Side-chain replacements in a nanobody against a DUF3024 domain-containing protein

This site on a DUF3024 domain-containing protein from Gammaproteobacteria poses a problem of mixed chemistry: a binder must cover aliphatic and aromatic side chains while accommodating the charges and loop backbone beside them. All structures and binding effects here are model predictions, and experiments might show otherwise.

Target: MTVSKLEEMSDRIELAHQRVQKDFQDINPVVGLSRKMRDIGYDVDVIMIDCHSTKRRIILLLHDDSPNTVRYQFAFLDKDPGDQYEDISHQELSEQMLYDWMVSYFSKTNL

Starting nanobody: QVQLQESGGGLVQAGGSLRLSCAASGNITLGLLAGWYRQAPGKEREFVAAIDVFGTIVYADSVKGRFTISRDNAKNTVYLQMNSLKPEDTAVYYCASFLLDYWGQGTQVTVSS

Residues are numbered sequentially along each chain, not by an antibody scheme. Replacements are always in the nanobody, and each candidate is compared with the parent sequence, the best design up to that point.

1. Ala50Pro/Ile51Leu/Phe54Arg alters CDR2. Ala50 makes a backbone hydrogen bond to target Tyr42, which Ile51 grazes, and Phe54 rests on target Leu61, Arg71 and Tyr85. Predicted binding is far weaker, with no reliable pose. Proline may distort the backbone, or arginine may repel target Arg71.

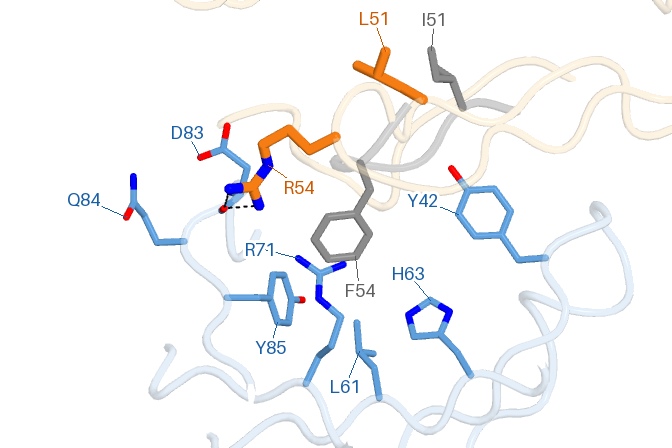
Phe54Arg and Ile51Leu near target Tyr42, Leu61, Arg71 and Tyr85, with old side chains gray, new ones orange and target residues blue. Throughout, dashed lines are the polar contacts of just the one model drawn; some don't hold up in repeat predictions, and the text doesn't count them.

2. Thr29Asp/Gly31Lys/Phe54Tyr combines CDR1 changes with a hydroxyl on the Phe54 ring. Thr29 hydrogen-bonds to the backbone of target Asp80 and Gly82, and Gly31 brushes Asp80. The combination is expected to reduce affinity sharply. No dependable complex emerges; a carboxylate facing the acidic loop is one possible cause.

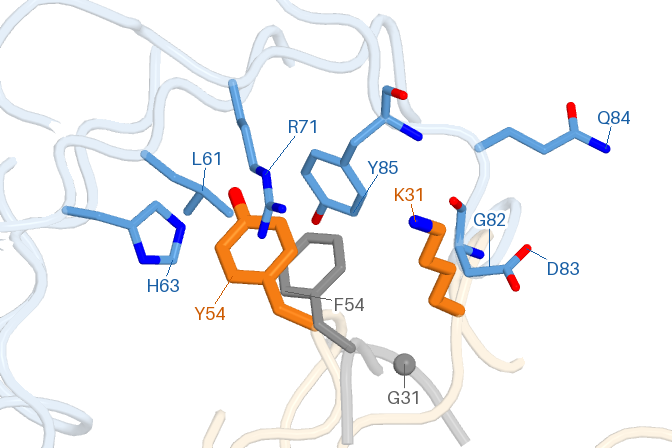
Phe54Tyr and Gly31Lys, laid onto the parent pose, near target Leu61, Arg71, Gly82 and Tyr85.

3. Val53Glu changes a CDR2 residue lying against target Asp83 and Tyr85. The candidate is predicted to bind much more weakly. Its placement is uncertain, but repulsion from target Asp83 is plausible.

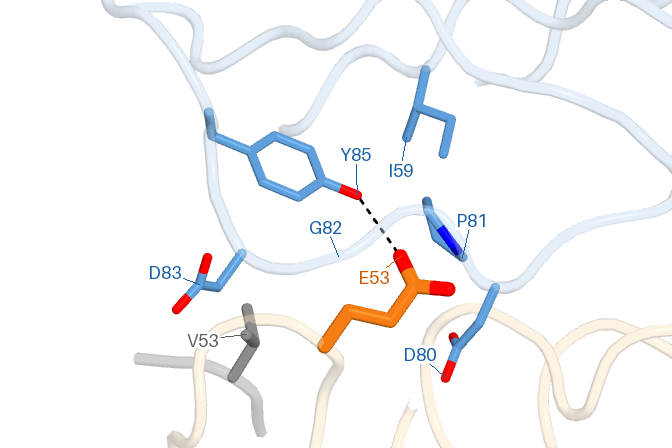
Val53Glu beside target Asp80, Asp83 and Tyr85.

4. Thr29Arg/Leu32Trp/Thr56Phe enlarges Thr29, at the acidic loop; Leu32, which contacts target Met37, Leu61 and Tyr85 and bonds through its backbone to Asp80; and Thr56, which touches and hydrogen-bonds to target Tyr42. It underperforms badly in silico and lacks a credible pose, perhaps through crowding.

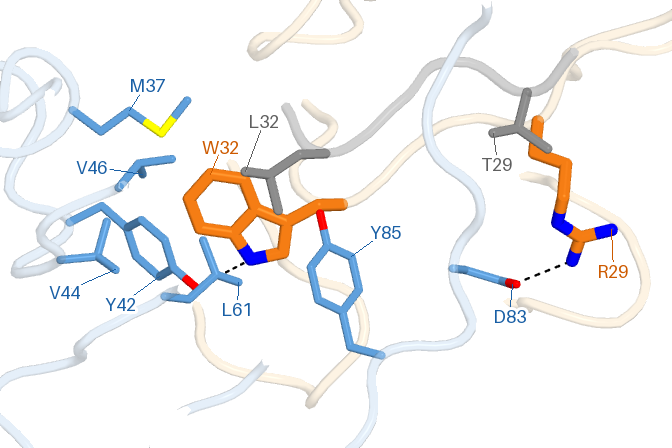
Leu32Trp and Thr29Arg near target Met37, Val46, Leu61 and Tyr85.

5. Val53Phe substitutes a ring for the valine beside target Asp83 and Tyr85. This is predicted to be very harmful, and no binding mode is well defined. Together with the glutamate result, it suggests little room for a larger side chain.

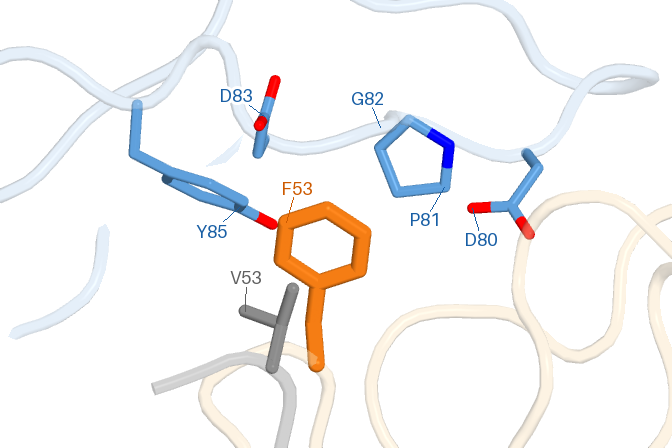
Val53Phe beside target Gly82, Asp83 and Tyr85.

6. Leu32Phe/Leu33Val/Phe98Leu changes Leu32, on the hydrophobic patch; Leu33, against target Met37, Ile40 and Tyr42; and CDR3 Phe98, which touches target Ile40 and bonds through its backbone to Lys36. Predicted binding is weaker. Phe32 retains the packing, but Val33 misses target Ile40, Leu98 makes only glancing contact, and the bonds from positions 29 and 32 to target Asp80 disappear. These losses apparently outweigh new contacts from binder Ile28, Ala50 and Ile51.

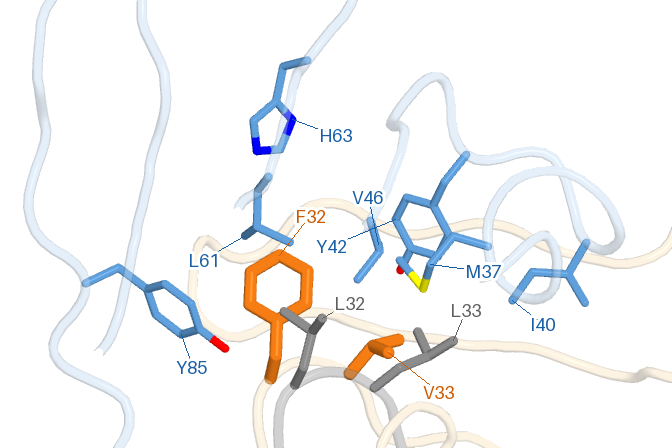
Leu32Phe and Leu33Val near target Met37, Ile40, Tyr42 and Leu61.

7. Gly31Ser/Leu33Met/Phe98Trp modifies the glycine near target Asp80 and both Leu33 and Phe98, which meet target Ile40. Affinity is expected to fall steeply. Without a trustworthy pose, the cause is unresolved.

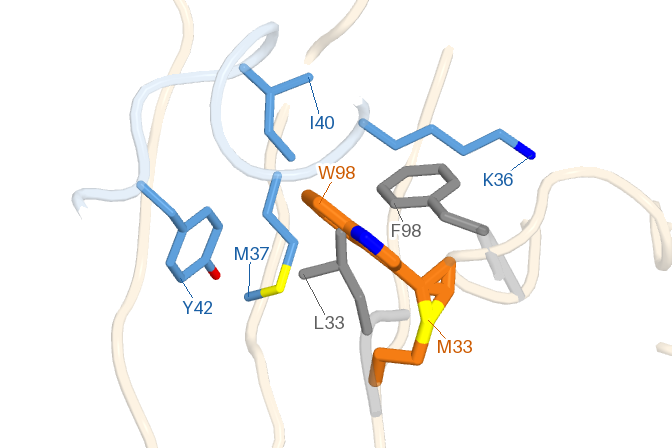
Phe98Trp and Leu33Met, laid onto the parent pose, near target Lys36, Met37, Ile40 and Tyr42.

8. Ser97Ala removes a hydroxyl from a CDR3 residue with no persistent target contact. The candidate outperforms its parent in silico and becomes the parent sequence. Ala97 also stays clear of the target, while the Thr29 bond to target Asp80, the Leu33 contact with target Ile40 and the Phe98 bond to target Lys36 are lost. Contacts do not explain the gain, which might reflect better packing within the nanobody.

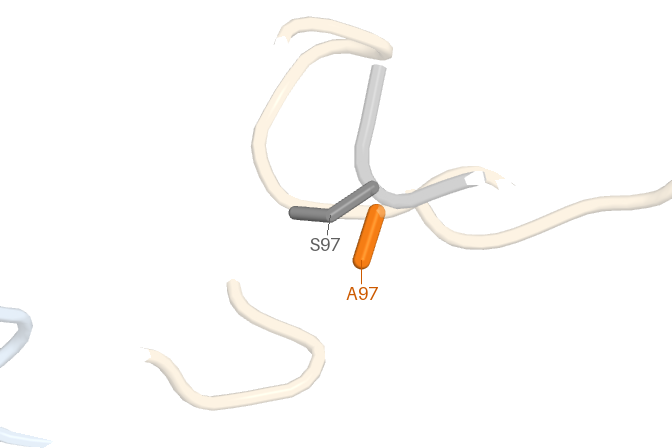
Ser97Ala, with no target residue close enough to be drawn.

9. Phe98Ile replaces a ring that now only skims target Arg57 and Phe76. The candidate is predicted to bind more weakly. Ile98 grazes target Lys36 and Ile40, and binder Leu99 gains packing on Lys36. Branching near the backbone may suit this loop poorly.

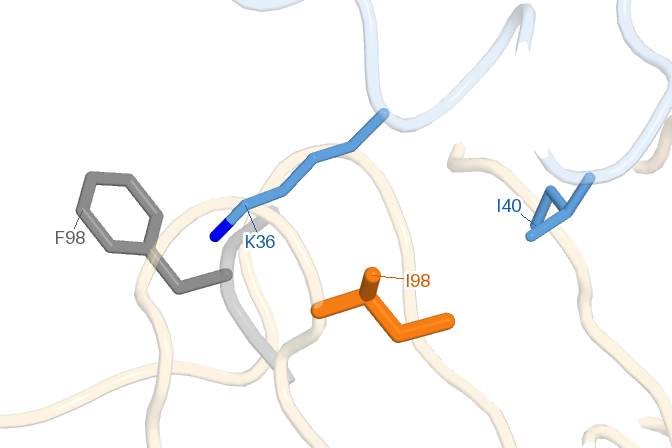
Phe98Ile near target Lys36 and Ile40, with the old binder laid onto the new pose.

10. Ile51Thr/Leu99Val/Asp101Glu changes Ile51, at the edge of target Tyr42; Leu99, which contacts target Met37 and Met48 and bonds through its backbone to Lys36; and Asp101, the salt-bridge partner of that lysine. Predicted binding is much weaker. Glu101 keeps the bridge and Thr51 stays peripheral. Val99 meets target Ser34, Met37 and Val46 without the backbone bond, a possible cost, although no replacement is isolated.

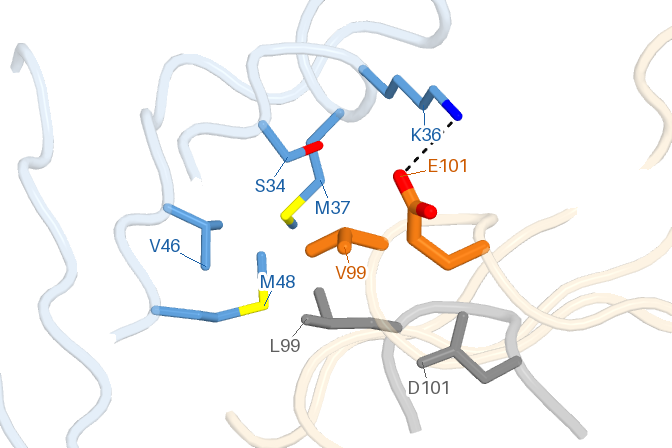
Leu99Val and Asp101Glu near target Ser34, Lys36, Met37 and Val46.

11. Ile57Thr/Phe98Met/Leu99Met alters Ile57, which barely reaches target Tyr42, the loosely engaged Phe98, and Leu99, bonded to target Lys36. The set is expected to enhance affinity and is carried forward. Met98 now makes the backbone bond to target Lys36, Met99 lies against target Lys36 and Val46, and Thr57 remains marginal. Flexible side chains may help CDR3 settle, but the credit cannot be divided.

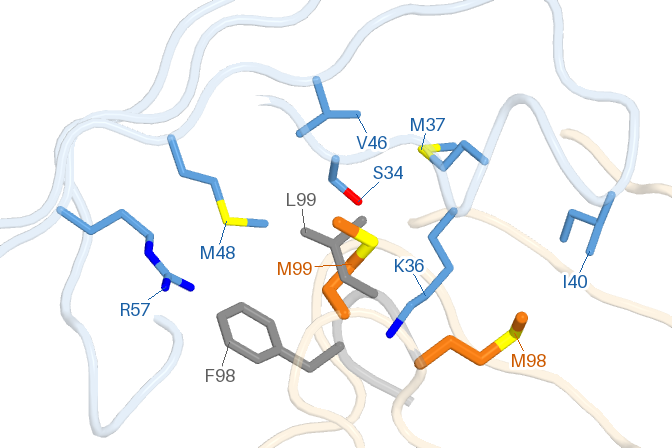
Leu99Met and Phe98Met near target Lys36, Met37, Ile40 and Val46.

12. Asp101Leu removes the carboxylate paired with target Lys36. The replacement is predicted to be severely harmful. Leu101 finds no lasting contact, implying that the salt bridge is an important anchor.

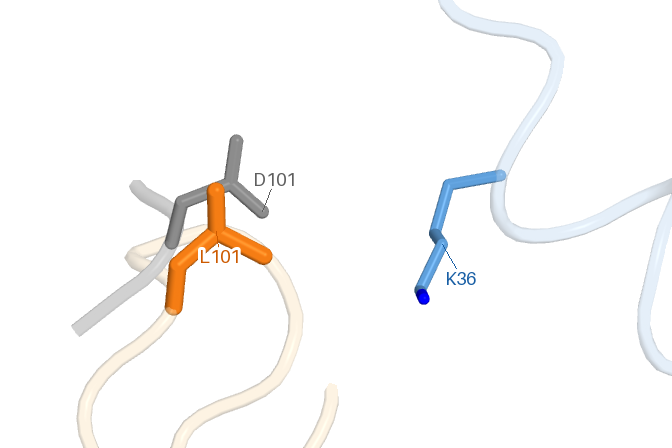
Asp101Leu beside target Lys36.

13. Leu32Tyr changes a residue currently nestled against target Met37, Val46 and Leu61. The candidate underperforms by a wide margin in silico. Tyr32 reaches target Met37, Leu61 and Tyr85 and bonds through its backbone to Asp80, but binder Val53 loses target Tyr85 and Phe54 loses target Leu61. The ring seems to displace CDR2 from their shared patch.

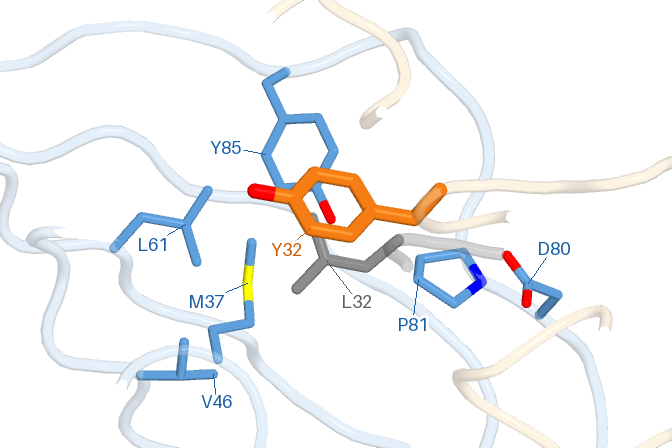
Leu32Tyr among target Met37, Val46, Leu61, Asp80 and Tyr85.

14. Val53Thr exchanges a methyl for a hydroxyl beside target Asp83 and Tyr85. Predicted binding is stronger, and this becomes the parent sequence. Thr53 still touches target Tyr85 and hydrogen-bonds to the backbone of Gly82. In CDR3, Met99 gains a backbone bond to target Lys36 and Leu100 reaches target Asp78. Unlike glutamate or phenylalanine, threonine preserves valine's size, which probably lets it satisfy the loop backbone without crowding.

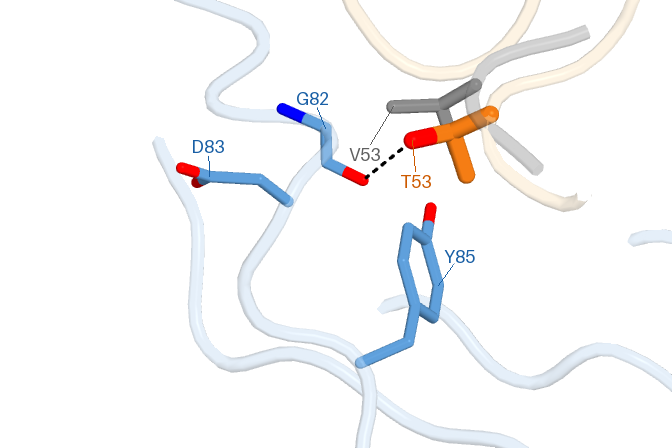
Val53Thr beside target Gly82, Asp83 and Tyr85.

15. Phe54Leu removes the ring seated against target Leu61, His63, Arg71 and Tyr85. This is expected to reduce affinity greatly. Leu54 merely brushes target Arg71, CDR1 loses its bonds to target Asp80, and Thr53 leaves target Tyr85, although CDR3 adds some packing. The phenyl ring appears both to fill this surface and to position its neighbors.

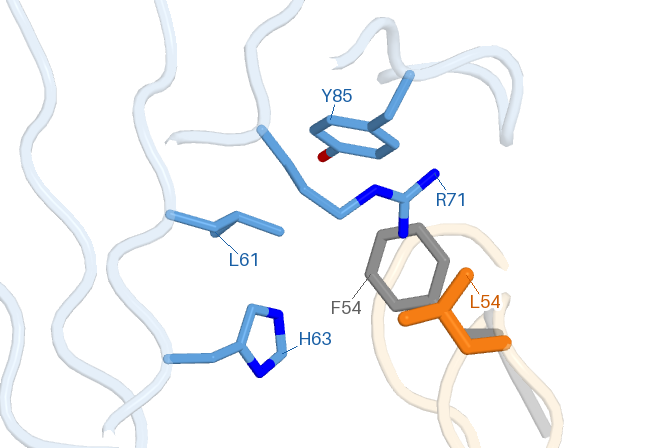
Phe54Leu near target Leu61, His63, Arg71 and Tyr85.

16. Leu100Ala shortens a CDR3 side chain lying along target Asp78, Lys79 and Asp80. The candidate is predicted to bind more weakly. Ala100 has no stable contact, and Met99 loses its bond to target Lys36, suggesting that leucine braces CDR3 against this loop.

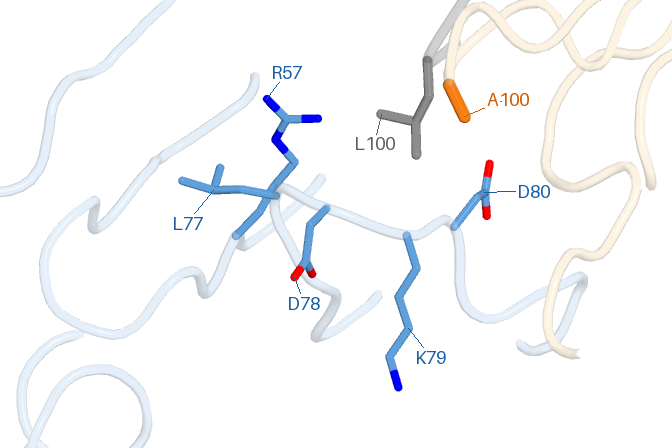
Leu100Ala near target Asp78, Lys79 and Asp80.

17. Met99Leu restores the original residue where methionine touches target Asp80 and bonds through its backbone to Lys36. Predicted binding is essentially unchanged, and the parent sequence is retained. Leu99 keeps the Asp80 contact without the bond, so neither that bond nor methionine seems essential here.

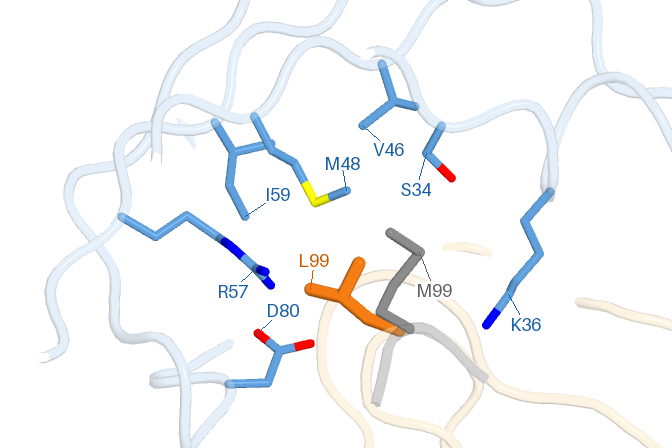
Met99Leu near target Lys36, Val46, Met48 and Asp80.

The best design overall is candidate 14, carrying Val53Thr/Ile57Thr/Ser97Ala/Phe98Met/Leu99Met. It far outperforms the starting nanobody in silico, and its interface is modelled with confidence.

Final nanobody: QVQLQESGGGLVQAGGSLRLSCAASGNITLGLLAGWYRQAPGKEREFVAAIDTFGTTVYADSVKGRFTISRDNAKNTVYLQMNSLKPEDTAVYYCAAMMLDYWGQGTQVTVSS

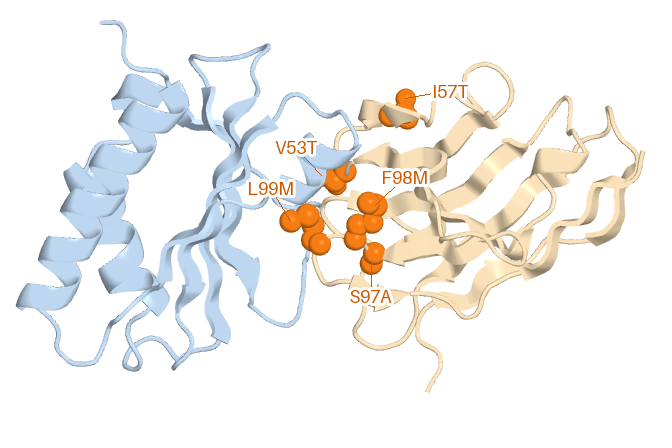
The final complex, with the target pale blue, the binder pale orange and side chains that differ from the start as orange spheres.

The predictions favor a binder that covers the target's Met37, Leu61 and Tyr85 with leucine at position 32 and seats phenylalanine 54 against target Leu61, His63, Arg71 and Tyr85. They favor a small hydrogen-bonding residue at 53 for the backbone of target Gly82, aspartate at 101 for target Lys36, and leucine at 100 along the acidic loop. Alanine is preferred to serine at 97, and 99 accepts methionine or leucine. Binder Leu33 and the CDR2 backbone bonds to target Tyr42 persist in the final design, as do Thr57 and Met98, though none is tested alone. The models argue against tyrosine at 32, large or acidic side chains at 53, leucine at 54, isoleucine at 98, truncation at 100 and loss of the charge at 101.